The target was a DUF3820 family protein from Gammaproteobacteria: MAAPADPQLLLTLARPMLYGKYRGRRIIDLPEPYLVWLARSGFAAGALGQTLALAYEIKLNGLTPMVIPIINRMSE

The starting antibody Fv, with VH and VL each numbered sequentially: VH: QVQLVQSGAEVKKPGASVKVSCKASGYNILFSVTHWVRQAPGQGLEWMGRIFALFGITKYAPRLQDRVTMTRDTSTSTVYMELSSLRSEDTAVYYCARTDVSGRDYWGQGTTVTVSS VL: DVVMTQSPLSLPVTLGQPASISCKSSQSPSEKYHSHKPNWFQQRPGQSPRRLIYEISKRASGVPDRFSGSGSGTDFTLKISRVEAEDVGVYYCMQNVKGLLTFGQGTRLEIK

All structures and binding effects described here were predicted by computer, and none was measured in a laboratory.

## Trial 1: VH 33 and 52

VH Val33→Trp/Phe52→Met changed two residues of the starting design, the first baseline. Val33 had rested against target Asn61, and Phe52 against target Leu54, Ile58 and Leu63. Once both swaps were in the sequence, predicted affinity was far lower, and they were dropped. No reliable bound structure emerged. Crowding by tryptophan or loss of the phenyl ring could have been responsible.

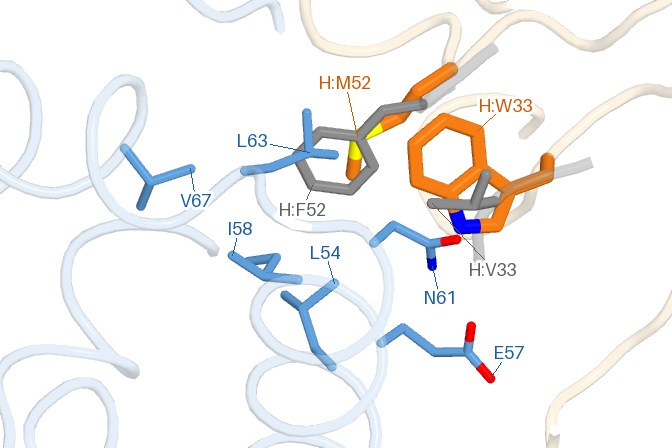
VH Val33→Trp/Phe52→Met near target Leu54, Ile58, Asn61 and Leu63, with old side chains gray, new ones orange and target residues blue. Each close-up shows one of several predicted models, with close polar atoms joined by dashes; the discussion ignores those that don't recur across predictions.

## Trial 2: VH 52

VH Phe52→Thr alone replaced the ring lying on target Leu54, Ile58 and Leu63. The prediction flagged it as probably much looser than the baseline, so Phe52 stayed. The variant could not be placed with confidence, but a small, polar threonine was unlikely to cover that hydrophobic patch.

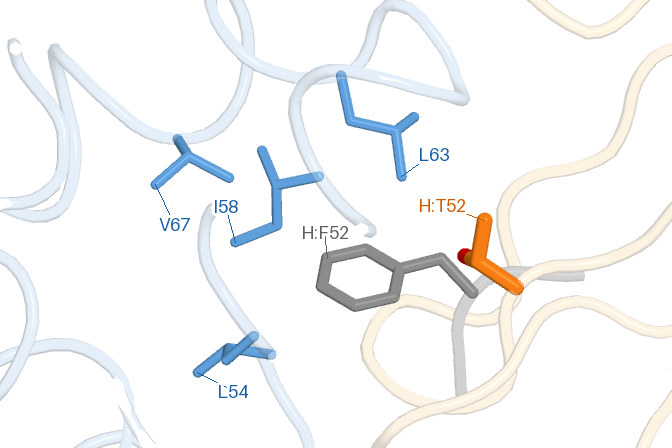
VH Phe52→Thr beside target Leu54, Ile58, Leu63 and Val67.

## Trial 3: VL 55

VL Glu55→Lys reversed the charge of a CDR-L2 residue that had formed a salt bridge with target Arg40. Next to the baseline, the variant was predicted to bind far worse and was discarded. Its binding geometry was uncertain, though the swap plausibly turned attraction to the arginine into repulsion.

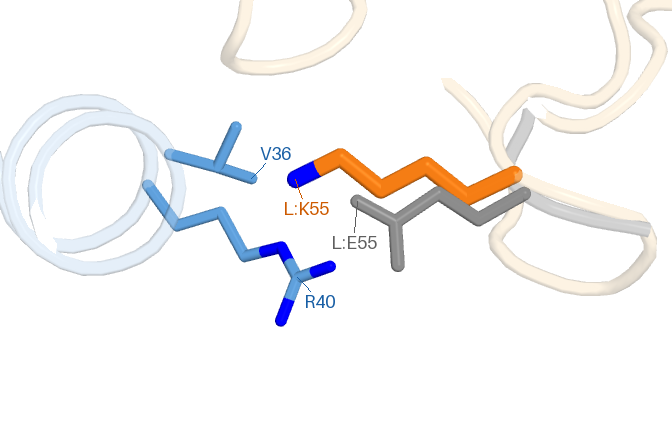
VL Glu55→Lys, overlaid on the earlier design's pose, near target Val36 and Arg40.

## Trial 4: VH 33 and 102

VH Val33→Tyr/Ser102→Asp altered the valine on target Asn61 and a CDR-H3 serine that had grazed target Ala39 and Tyr56. With the pair in place, computed affinity fell steeply, and neither swap was kept. There was no dependable complex to inspect. Tyrosine may have been too bulky, but its effect could not be separated from that of the added charge.

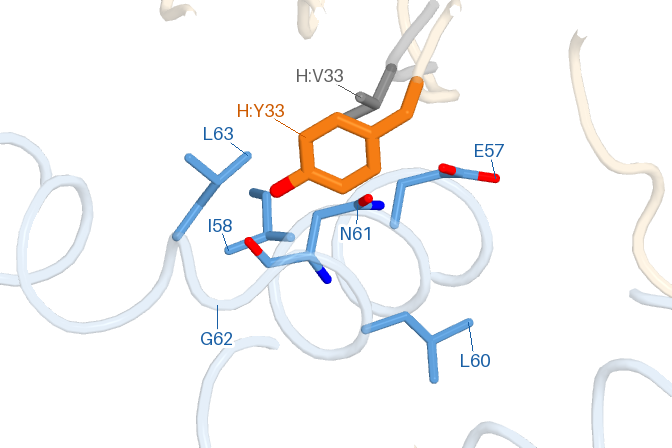
VH Val33→Tyr, overlaid on the earlier design's pose, near target Glu57, Leu60, Asn61 and Leu63.

## Trial 5: VH 33

VH Val33→Thr exchanged a methyl group for a hydroxyl in the side chain touching target Asn61. It was flagged as likely to bind far more loosely, and the baseline stood. No convincing pose was found. Since threonine is about the size of valine, bulk could hardly explain this loss: the position seemed to need a side chain that was nonpolar as well as compact.

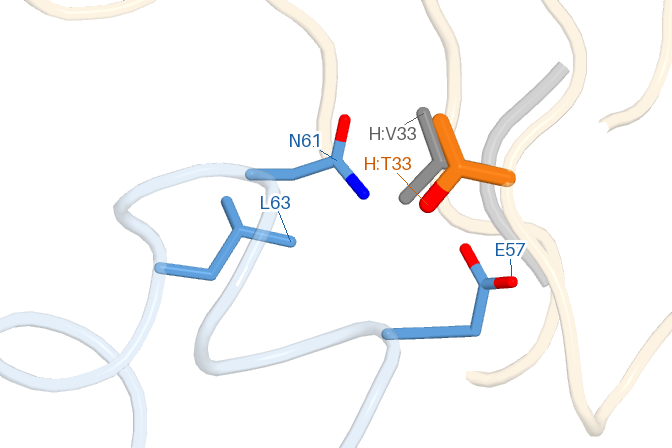
VH Val33→Thr, overlaid on the earlier design's pose, beside target Glu57, Asn61 and Leu63.

## Trial 6: VL 35

VL Ser35→Ile put a branched hydrocarbon where a CDR-L1 serine had met target Leu60. Next to the baseline, the variant was predicted to bind about equally well and was not adopted. Isoleucine held no steady contact, VL Tyr33 left target Glu32, and VH Phe55 left target Met1. Those contacts apparently counted for little in this background.

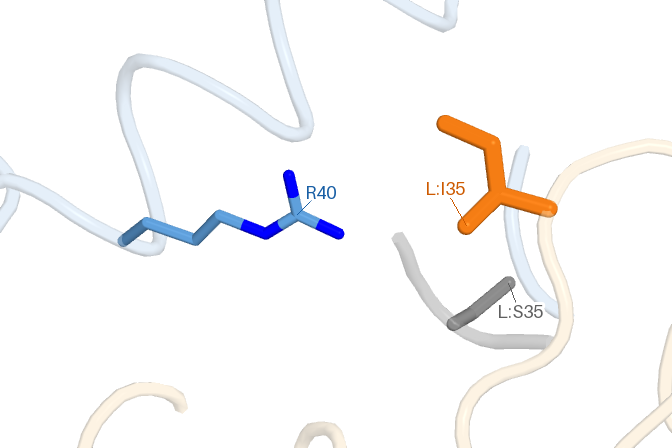
VL Ser35→Ile near target Arg40, with the old binder overlaid on the new pose.

## Trial 7: VH 102

VH Ser102→Lys placed a long, positive side chain where serine had brushed target Ala39 and Tyr56. Once it was in, expected affinity was essentially unchanged, and serine stayed. The lysine lay against target Arg40, where any gain in packing may have been offset by the like charges.

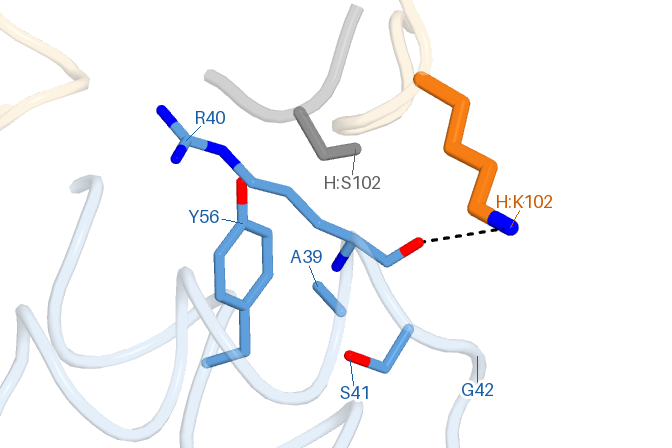
VH Ser102→Lys beside target Ala39, Arg40 and Tyr56.

## Trial 8: VH 98 and VL 34

VH Arg98→Lys/VL His34→Phe changed an arginine just within reach of target Glu57 and a histidine resting on target Val36. The pair was flagged as probably indistinguishable from the baseline and was left out.

Lys98 had no lasting contact, while Phe34 stayed on target Val36 and hydrogen-bonded through its backbone to target Glu32. VH Val33 gained packing and a backbone hydrogen bond with target Glu57, and VH Phe55 lost target Met1. The contacts did not explain why these gains brought no benefit.

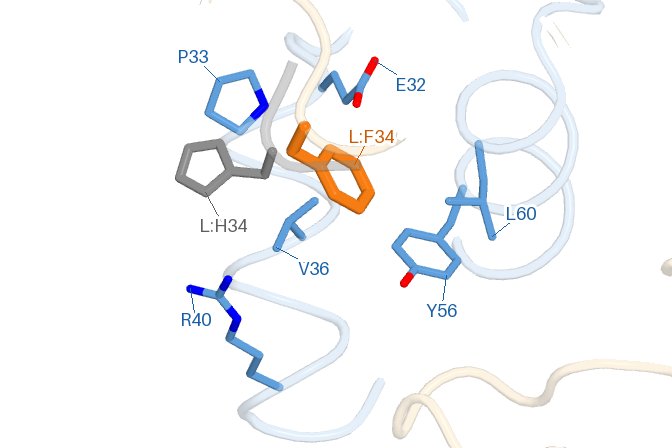
VL His34→Phe near target Glu32, Pro33, Val36 and Arg40.

## Trial 9: VH 100

VH Asp100→Thr removed a negative charge that had sat close to target Glu57. Compared with the baseline, the variant bound about as well in the prediction, so it was not carried forward. Threonine only skimmed Glu57, and VH Phe55 slipped off target Met1. The apparent repulsion had perhaps cost little.

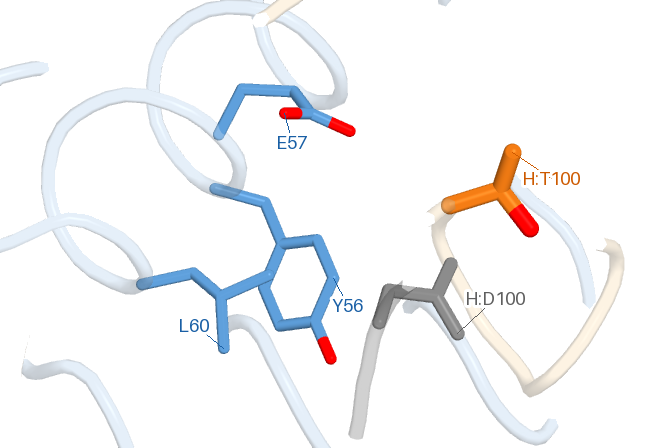
VH Asp100→Thr beside target Tyr56, Glu57 and Leu60.

## Trial 10: VL 34

VL His34→Pro replaced the histidine on target Val36. With proline in the sequence, predicted affinity was higher, and this variant became the baseline.

Proline packed against target Glu32, Pro33 and Val36. VH Val33 gained packing and a backbone hydrogen bond with target Glu57, while VL Lys37 approached the like-charged target Arg40. VH Phe31 lost target Gln50, VH Phe55 lost target Met1, and VH Leu54 lost its backbone hydrogen bond with target Ala5. The Val33 contacts had appeared without benefit in trial 8, so proline's fit against the helix, or a stiffer loop, was the likelier cause.

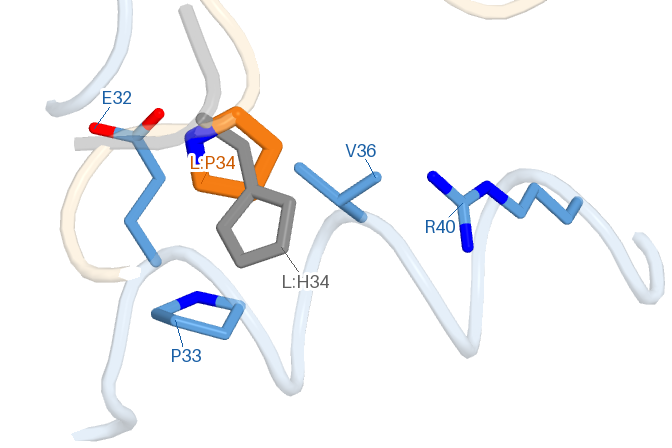
VL His34→Pro beside target Glu32, Pro33, Val36 and Arg40.

## Trial 11: VL 99

VL Gly99→His added a side chain where CDR-L3 had lightly touched target Leu60, Asn61 and Gly62. The calculation flagged it as probably far looser than the baseline, and glycine was retained. No trustworthy arrangement of the complex resulted. The ring may have lacked room, or the loop may have needed glycine's backbone freedom.

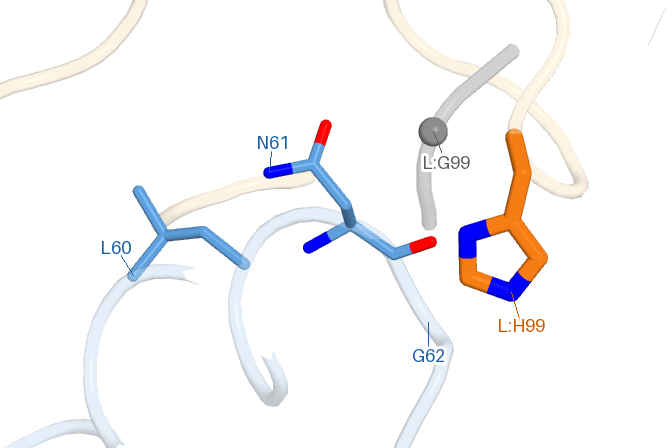
VL Gly99→His near target Leu60, Asn61 and Gly62.

## Trial 12: VH 55

VH Phe55→Leu shrank a CDR-H2 residue that had contacted target Leu10, Val67 and Ile70. Next to the baseline, the variant was predicted to bind far better, and it took over as baseline.

Leucine sat on target Pro4 and Ile70. Its neighbor VH Leu54 regained the backbone hydrogen bond with target Ala5 and packed on target Asp6, while VH Phe31 returned to target Gln50. A smaller hydrophobic side chain probably let the loop settle against the target's N-terminal segment.

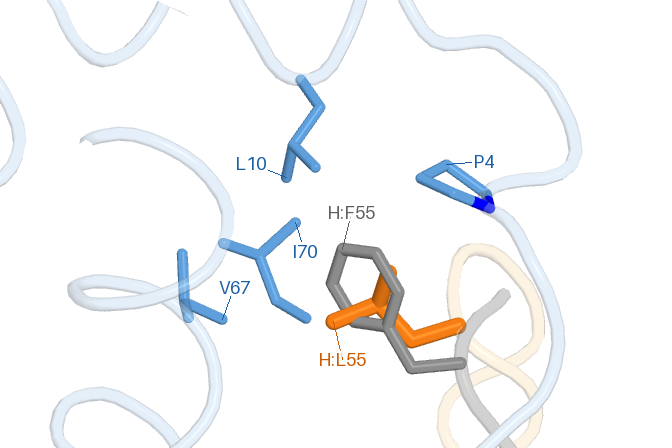
VH Phe55→Leu among target Pro4, Leu10, Val67 and Ile70.

## Trial 13: VL 34

VL Pro34→Asn put a polar amide where proline had covered target Glu32, Pro33 and Val36. Once asparagine was in, modelled affinity was lower, so proline stayed. Only the Val36 contact survived, supporting the idea that proline's broader fit on this helix mattered.

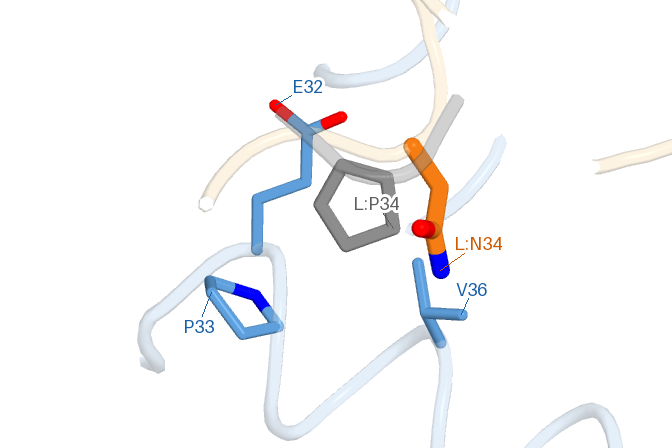
VL Pro34→Asn beside target Glu32, Pro33 and Val36.

## Trial 14: VH 54 and VL 35

VH Leu54→Phe/VL Ser35→Asp changed both chains. The leucine had packed on target Asp6, Leu9 and Leu10, its backbone bonded to target Ala5. The serine by now hydrogen-bonded to target Glu32 through both backbone and side chain, and touched target Leu60. The pair was flagged as probably much looser than the baseline and was rejected.

Phe54 kept the backbone bond and contacted target Pro4, Ala5, Asp6 and Leu10. Asp35 still touched Leu60, but its bonds to Glu32 gave way to neighboring negative charges. VH His35 lost a hydrogen bond to target Asn61, VH Arg50 left target Leu63, and VL Pro34 left target Glu32. Repulsion was a plausible cause, although neither swap was tested alone.

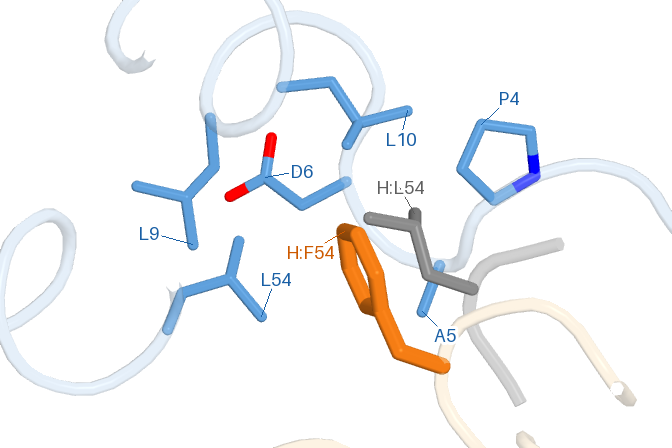
VH Leu54→Phe among target Pro4, Ala5, Asp6, Leu9 and Leu10.

## Trial 15: VL 99

VL Gly99→Thr replaced a glycine whose backbone, in this baseline, hydrogen-bonded to that of target Leu60. Against the baseline, the variant was computed to bind worse and was set aside. Threonine packed on target Asn61, but the backbone bond vanished, as did the VH His35, VH Arg50 and VL Pro34 contacts lost in trial 14. As with histidine, a side chain here seemed to hinder the loop's close approach.

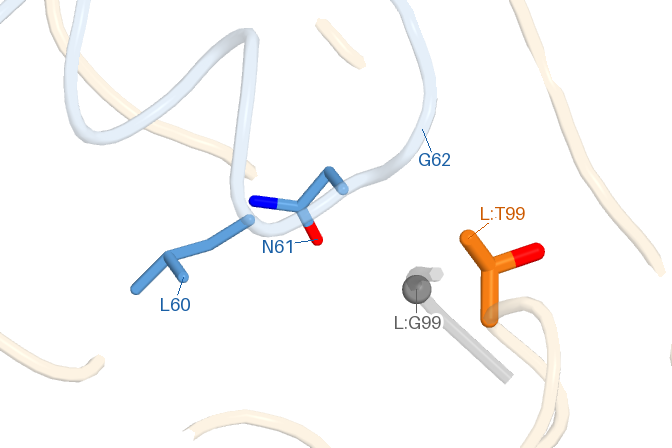
VL Gly99→Thr near target Leu60, Asn61 and Gly62.

## Trial 16: VH 30

VH Leu30→Thr made a CDR-H1 residue on target Ala5 smaller and more polar. With this swap, predicted affinity stayed about the same, and the baseline kept leucine. Threonine still touched Ala5. VH Leu55 picked up target Leu10, whereas VH Phe31 lost target Gln50 and VH Leu54 lost target Asp6 and Leu9. The position appeared tolerant, perhaps because either side chain could reach Ala5.

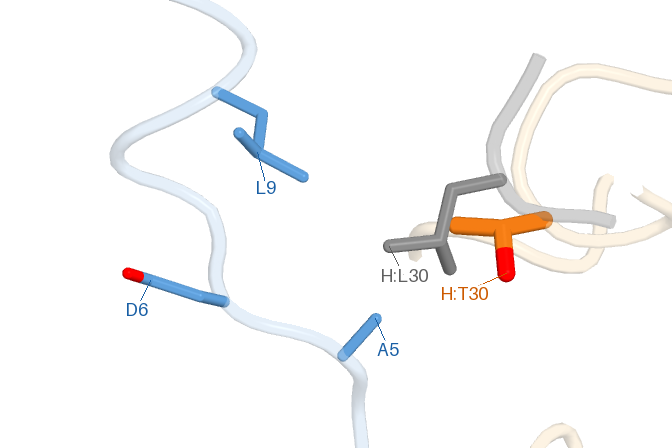
VH Leu30→Thr beside target Ala5, Asp6 and Leu9.

## Trial 17: VH 55

VH Leu55→Gly removed the side chain lying on target Pro4 and Ile70. It was flagged as probably looser than the baseline, so leucine remained. Glycine scarcely reached target Ala5, and VH Leu54 lost its backbone bond to that residue. VH Phe31 also left target Gln50, and VH Ile57 left target Met1. Together with trial 12, this suggested that a medium-sized hydrophobic side chain best seated the loop.

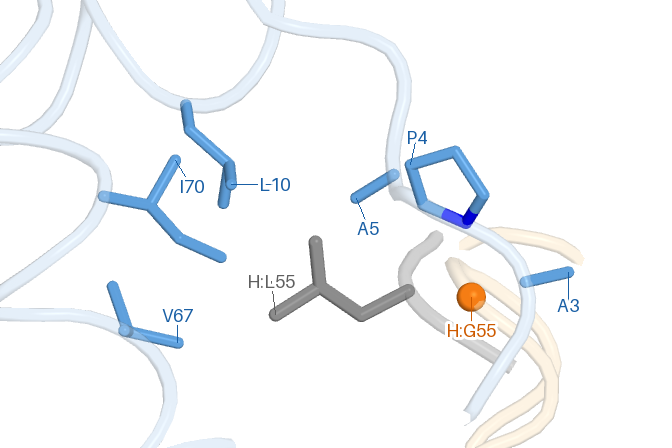
VH Leu55→Gly near target Pro4, Ala5, Leu10 and Ile70.

## Trial 18: VH 31 and 100

VH Phe31→Ile/Asp100→Ala changed a ring on target Leu9 and Gln50 and an aspartate that no longer had a stable target contact. Next to the baseline, the variant was predicted to bind better, and both swaps were kept. Isoleucine held both contacts and added target Leu54, while alanine made no steady contact. Better packing by the branched side chain was a reasonable guess, but neither swap was isolated, so neither could take the credit.

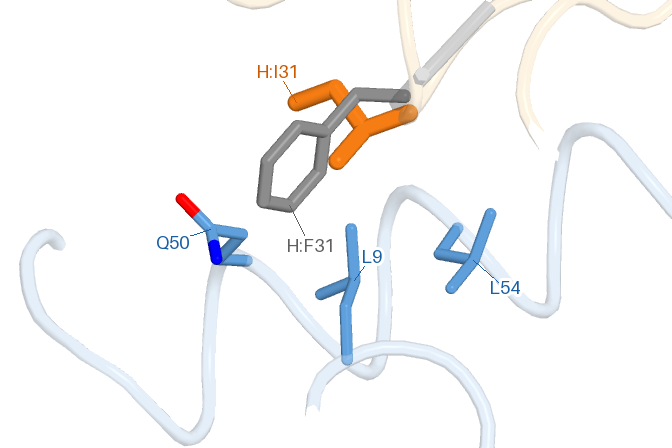
VH Phe31→Ile beside target Leu9, Gln50 and Leu54.

## What the target wanted

The best design carried VH Phe31→Ile/Phe55→Leu/Asp100→Ala and VL His34→Pro, and was predicted to bind far better than the start. Its sequence was: VH: QVQLVQSGAEVKKPGASVKVSCKASGYNILISVTHWVRQAPGQGLEWMGRIFALLGITKYAPRLQDRVTMTRDTSTSTVYMELSSLRSEDTAVYYCARTAVSGRDYWGQGTTVTVSS VL: DVVMTQSPLSLPVTLGQPASISCKSSQSPSEKYPSHKPNWFQQRPGQSPRRLIYEISKRASGVPDRFSGSGSGTDFTLKISRVEAEDVGVYYCMQNVKGLLTFGQGTRLEIK

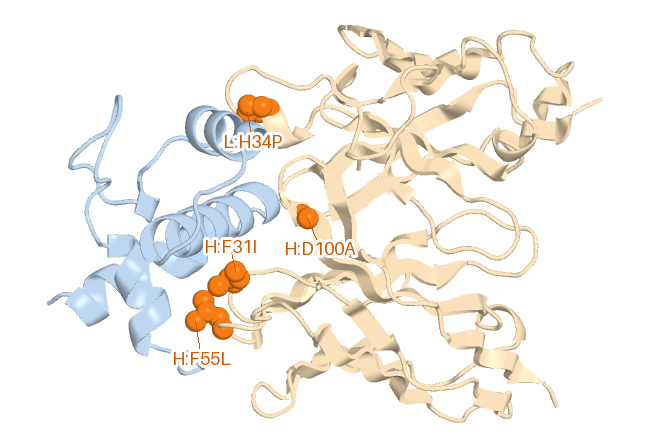
The whole final complex, with the target pale blue, the binder pale orange and side chains that differ from the start as orange spheres.

The predictions favored well-fitted hydrophobic side chains on VH: aromatic Phe52 over target Leu54, Ile58 and Leu63, compact Val33 at target Asn61, and medium-sized Leu55 on target Pro4 and Ile70. VH Ile31 and VH Leu54 extended this surface toward target Leu9, with the backbone of VH Leu54 bonded to target Ala5. VH His35 and Arg50 hydrogen-bonded to target Asn61, though neither was varied.

On VL, they favored proline at 34 against the target's helix, an acidic residue at 55 opposite target Arg40, and glycine at 99 beside the backbone of target Leu60. VL Ser35 offered hydrogen bonds to target Glu32, although isoleucine had been tolerated in an earlier background. Single swaps at VH 30, 100 and 102 made little difference.

The predictions argued against threonine at VH 33 or 52, phenylalanine or glycine at VH 55, a positive charge at VL 55 and added bulk at VL 99. Large aromatics at VH 33 and an acid at VL 35 were also suspect, but that evidence came only from paired swaps.